Side-chain replacements in a minibinder against a Micromonospora anti-sigma factor antagonist

The surface that the binder covered on its target, an anti-sigma factor antagonist from Micromonospora, was formed by helices and their adjoining loops, and mixed nonpolar side chains with polar and charged ones. The binder was a helical miniprotein of 70 residues. All structures and changes in binding described here were computed from modelled complexes, and none was measured.

Target sequence: MIPIPTWQHHVRVEHDRSVLTLSGEIDVNAAARLLDLLTATINTAELVEVDVHAVEFIDSTVISALITARNTATAVGRRLVLVNATGRVRRILQITGVLDSLLPGSS

Starting binder sequence: SARAREIVRELAKALEAGDEDDTELYVQAVLFHASMGHLQDFFRENREQRLPPGARAFIQRLLDYIERNQ

Structure prediction before any mutation:
Amino acid sequence: MIPIPTWQHHVRVEHDRSVLTLSGEIDVNAAARLLDLLTATINTAELVEVDVHAVEFIDSTVISALITARNTATAVGRRLVLVNATGRVRRILQITGVLDSLLPGSS
Amino acid sequence: SARAREIVRELAKALEAGDEDDTELYVQAVLFHASMGHLQDFFRENREQRLPPGARAFIQRLLDYIERNQ
Repeated sequence: MIPIPTWQHHVRVEHDRSVLTLSGEIDVNAAARLLDLLTATINTAELVEVDVHAVEFIDSTVISALITARNTATAVGRRLVLVNATGRVRRILQITGVLDSLLPGSS
Repeated sequence: SARAREIVRELAKALEAGDEDDTELYVQAVLFHASMGHLQDFFRENREQRLPPGARAFIQRLLDYIERNQ
């Protein structure tokens, strides 16, 4: 019996950036796969935009994966930013205090 | 850490005072900032007090998440 996936991803590689679009509910069960995906996407462009407009839920392990990936990009002289955070995703990032560090234009 | 303890207290207080369906978000925010040691300290500090309904539900959800992720 194969479980139905709770989340999906799509990568679009452009000349000067890659856009990783995530959707669904992402939690601890996906955190390792998500971190691997983010890390691999960093290798495709100088800027990675992680588009979360269709993400319905993230938990603390996913937030940690996003921060780790952003720090990984910075360590190799690249950038990873979050775009289109709204609703519950934006609110949990605000409550945890990490939203500004993930937004475009963060230092 | 001192920040993690502050976050746990503030989120528990906000949950007790509010009527919103934000419990899941607060639980995840506490789990992001708090270690198991901070949660044990919070439970110890509140052990001898009767907990308000919101704080009890919040603590139970924290325990449920910890058990689910073992």

Each step made one or two replacements in the incumbent, the best design up to that point, and was judged against it. Replacements always refer to the binder.

The first step, F32E, was predicted to bind worse than the starting design. F32, on the binder's second helix, had rested against the target's I63, S64, T96 and V98, whereas the glutamate variant could not be placed reliably. A carboxylate probably suited this largely nonpolar patch poorly, since burying it means shedding water without gaining an opposite charge.

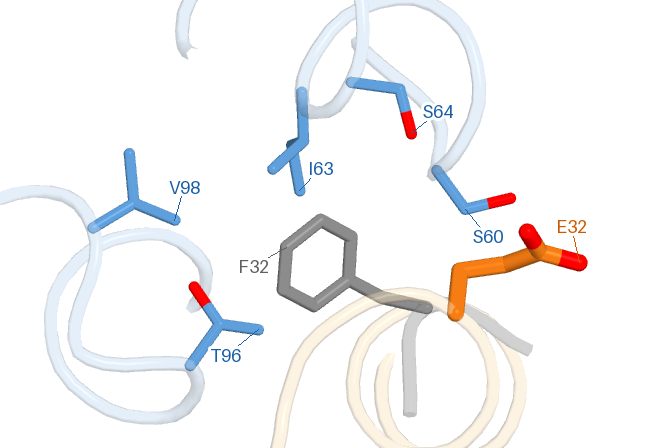
F32E, with the old side chain in gray, the new one in orange, and target residues S60, I63, S64, T96 and V98 in blue. These views use one predicted model apiece and draw its polar contacts as dashes; a bond that most other predictions lack is treated as absent in the text.

Q28H/F32L also gave worse predicted binding. Q28, a helical turn from F32, had lain against the target's D59 and I92 and hydrogen-bonded to both the backbone and side chain of its S60. The variant had no dependable pose. Losing either the amide or the aromatic ring could have been responsible.

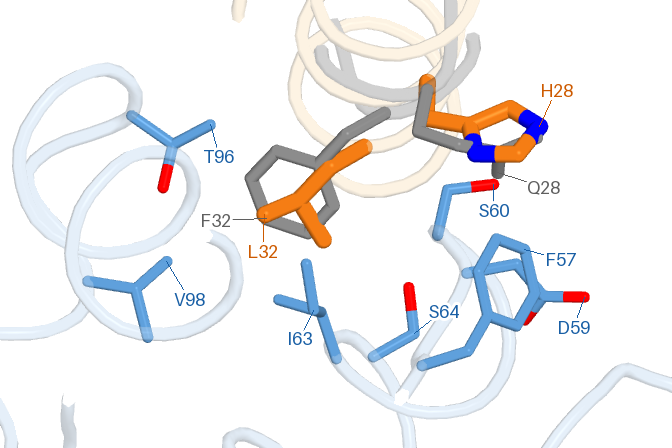
Q28H/F32L, with target residues including D59, S60, I63 and T96.

With L25I, predicted binding was essentially unchanged, and the starting design stayed. On the second helix, leucine had touched the target's R88, R91 and I92; isoleucine kept R91 and I92. An aliphatic side chain of the same size apparently served about as well, even without reaching R88.

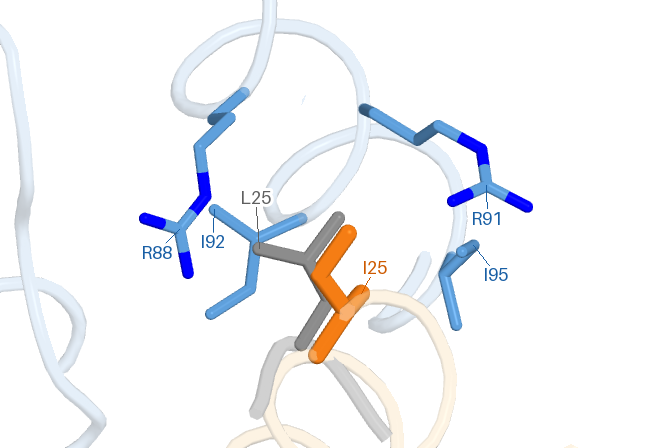
L25I beside target residues R88, R91, I92 and I95.

The pair L25Y/Y26Q was predicted to bind worse. It put a bulkier ring where L25 had fitted and a polar amide where the binder's Y26 had covered the target's I95. Crowding or a loss of nonpolar contact was plausible, but no trustworthy pose emerged to distinguish them.

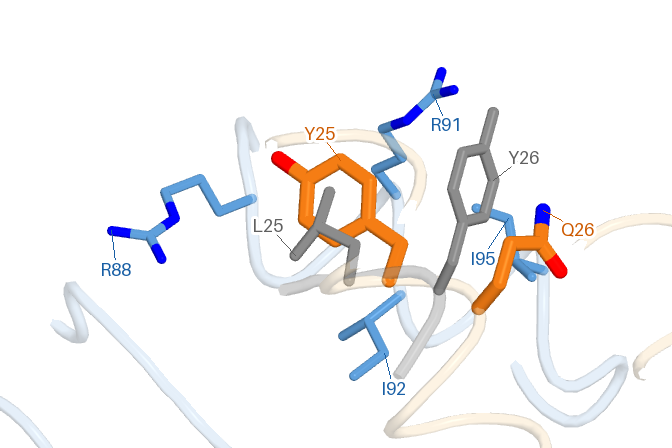
L25Y/Y26Q with target residues R88, R91, I92 and I95.

F32Y/Y65E was predicted to bind far better and became the incumbent. Y32 met the same target residues as the phenylalanine had, while position 65, on the binder's fourth helix, had no persistent target contact before or after. Elsewhere, the binder's E24 gained a salt bridge to the target's R88, and the target's T96 gained packing from binder I7 while losing it from binder H33. Tyrosine preserved the ring and added a hydroxyl, but the gain could not be assigned to either replacement alone.

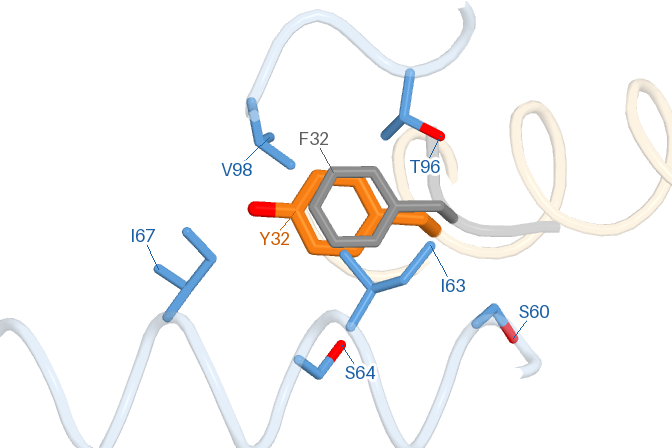
F32Y among target residues S60, I63, S64, I67, T96 and V98.

Predicted binding became far worse with Q28R. The glutamine had fitted against the target's D59 and I92 and bonded to S60; with arginine, the binder's placement was uncertain. Although D59 offered an opposite charge, the longer side chain probably could not reproduce that close hydrogen-bonding geometry.

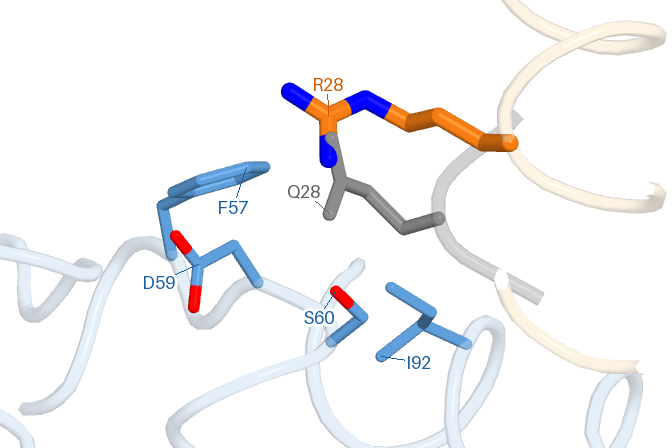
Q28R laid onto the earlier design's pose, with target residues F57, D59, S60 and I92.

R3L/I7F, on the first helix, was likewise predicted to bind far worse. R3 had hydrogen-bonded to the target backbone at Q94 and I95 and leaned on I95, whereas leucine made no lasting contact. The binder's residue 7 shifted from target T96 to I95, and T96 now lay against binder H33 instead of Y32. Both the lost hydrogen bonds and the larger ring may have contributed.

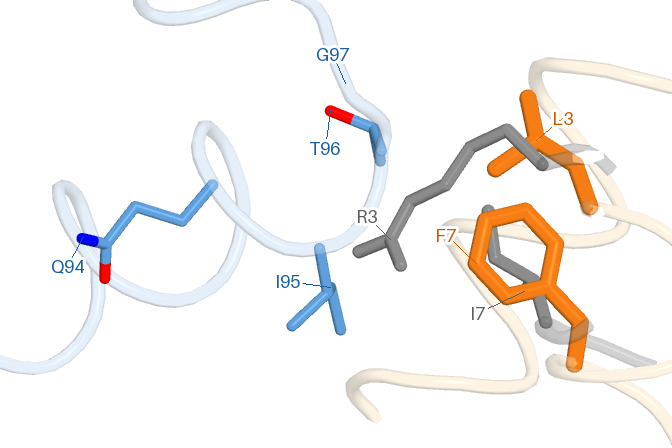
R3L/I7F near target residues Q94, I95, T96 and G97.

M36Q gave far better predicted binding and was carried forward. The methionine, on the second helix, had made no consistent contact, and glutamine only grazed the target's S64. The binder's Y32 gained contact with target S60, while its R3 lost the bond to target Q94 and its I7 left target T96. An amide may have suited this polar rim better, though the contacts did not explain so large a gain.

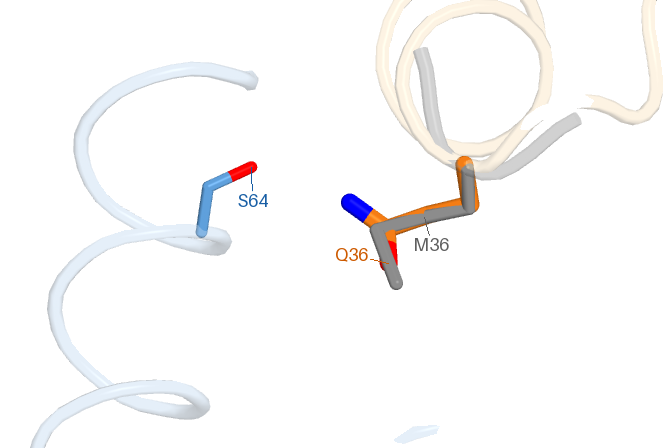
M36Q beside target residue S64.

R50H made no appreciable difference to predicted binding and was not kept. Neither side chain at this binder loop position engaged the target steadily, consistent with a site outside the interface.

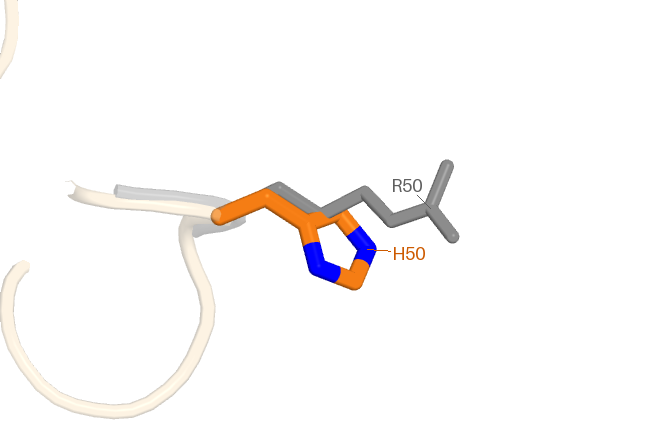
R50H, with no target residue close enough to be drawn.

The E24S variant was predicted to bind worse. By now the glutamate, on the second helix, only brushed the target's F57 and R88. Serine formed a hydrogen bond to R88, and binder R3 regained its bond to target Q94, but binder Y32 lost contact with target S60. The added bonds perhaps failed to compensate for that loss or for removing a negative charge near an arginine.

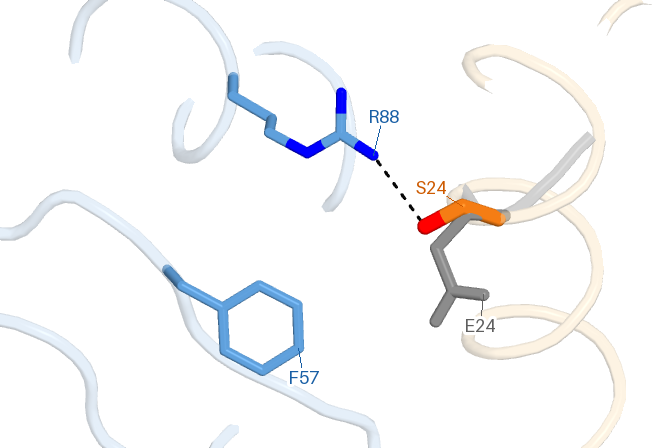
E24S with target residues F57 and R88.

For Y26W/S35T, both on the second helix, the prediction was far worse binding. Tryptophan still lay on the target's I95, and threonine, like serine, only skimmed its S64. Target I95 exchanged contact with binder L25 for A29, and binder Y32 again lost target S60. Added bulk at either position might have shifted the helix, but these modest changes left the size of the decline unexplained.

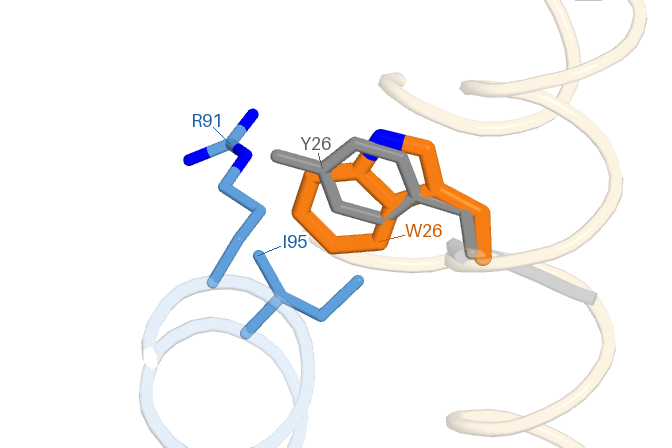
Y26W beside target residues R91 and I95.

Y26V was predicted to bind better and became the incumbent. Valine retained the contact with the target's I95. The binder's E10 gained a salt bridge to target R91, its R3 reached target G97, and its L25 moved from target I95 to F57, although its Q28 lost the hydrogen bond to the side chain of target S60. A compact nonpolar residue seemed sufficient to cover I95 and may have let neighbouring side chains settle closer.

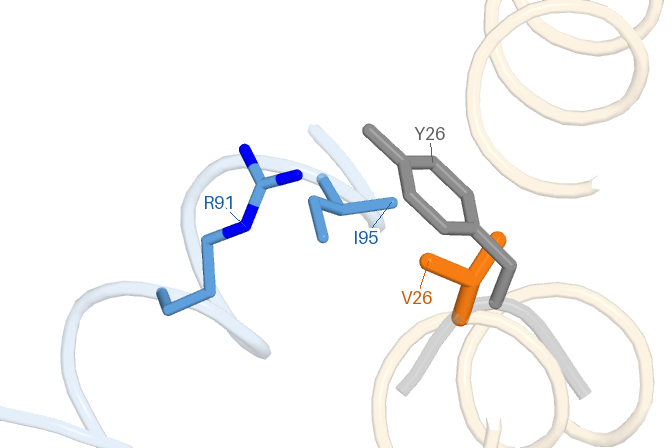
Y26V beside target residues R91 and I95.

L31K left predicted binding about level, so the incumbent stood. Both residues at this second-helix position made only glancing contact with the target's S60, and the lysine's charge could presumably remain in water.

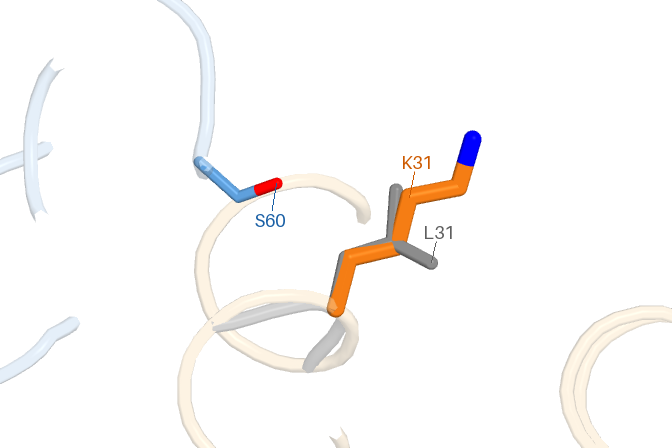
L31K next to target residue S60.

With D21P, the design was predicted to bind far worse. D21 had held no stable contact with the target, yet the variant could not be positioned with confidence. Proline restricts the backbone and lacks an amide hydrogen, so it may have disturbed the beginning of the second helix, which carried most of the interface.

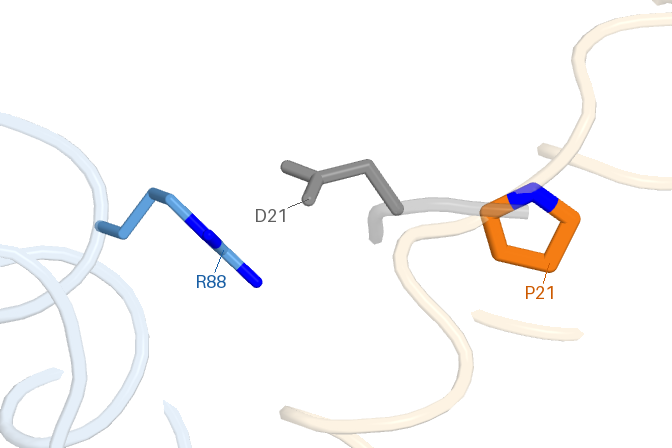
D21P laid onto the earlier design's pose, with target residue R88.

R3M/L31S led to worse predicted binding. Methionine kept the contact with the target's G97 but lost arginine's hydrogen bond to the backbone of I95. Serine, like leucine, scarcely reached target S60, and binder H33 gained packing against target T96. The missing bond was a plausible cause, in keeping with R3L/I7F, although R3 was never replaced alone.

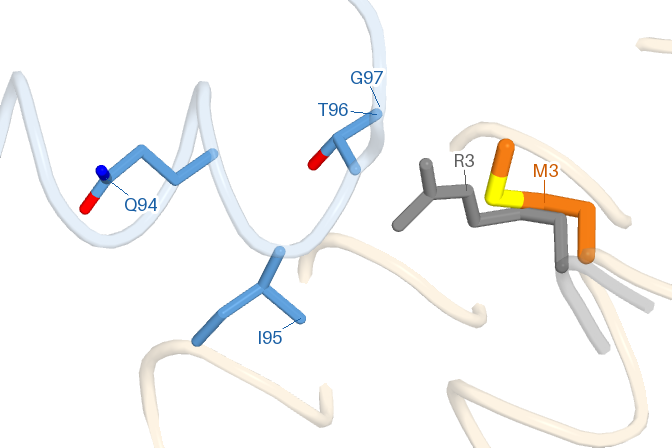
R3M near target residues Q94, I95, T96 and G97.

Y32W was predicted to bind about as well as the incumbent and was not adopted. Tryptophan covered the same target residues, S60, I63, S64, T96 and V98, and added a hydrogen bond to S64. The patch apparently had room for a larger aromatic ring without rewarding it.

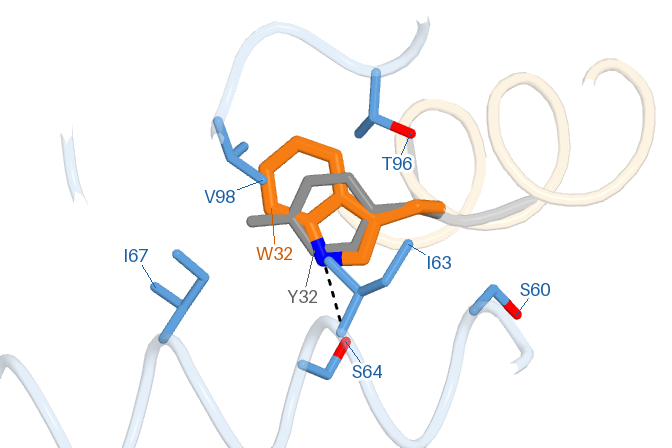
Y32W among target residues S60, I63, S64, I67, T96 and V98.

The best design overall carried Y26V/F32Y/M36Q/Y65E. It was predicted to bind far better than the starting design, and its interface was modelled with confidence.

Final binder sequence: SARAREIVRELAKALEAGDEDDTELVVQAVLYHASQGHLQDFFRENREQRLPPGARAFIQRLLDEIERNQ

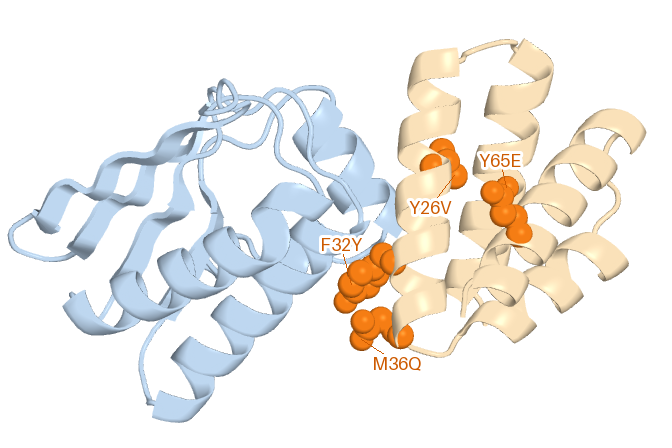
The whole final complex, with the target in pale blue, the binder in pale orange, and side chains that differ from the start as orange spheres.

Taken together, the predictions favored a binder whose second helix carried the interface. They favored tyrosine or tryptophan at position 32 over the target's I63, T96 and V98; glutamine at 28, bonded to the backbone of target S60; leucine or isoleucine at 25, beside target R91; and a compact valine at 26 against target I95. Around this core, they favored glutamine over methionine at 36, glutamate over serine at 24 and, less certainly, arginine at 3 to bond with the target backbone. In the best design, the binder's E10 and D22 also paired with target R91, and its A29 and H33 met target T96, though none of these was varied. The predictions disfavored glutamate at 32, arginine at 28 and proline at 21, with weaker evidence from paired replacements against extra bulk at 7, 25 and 26.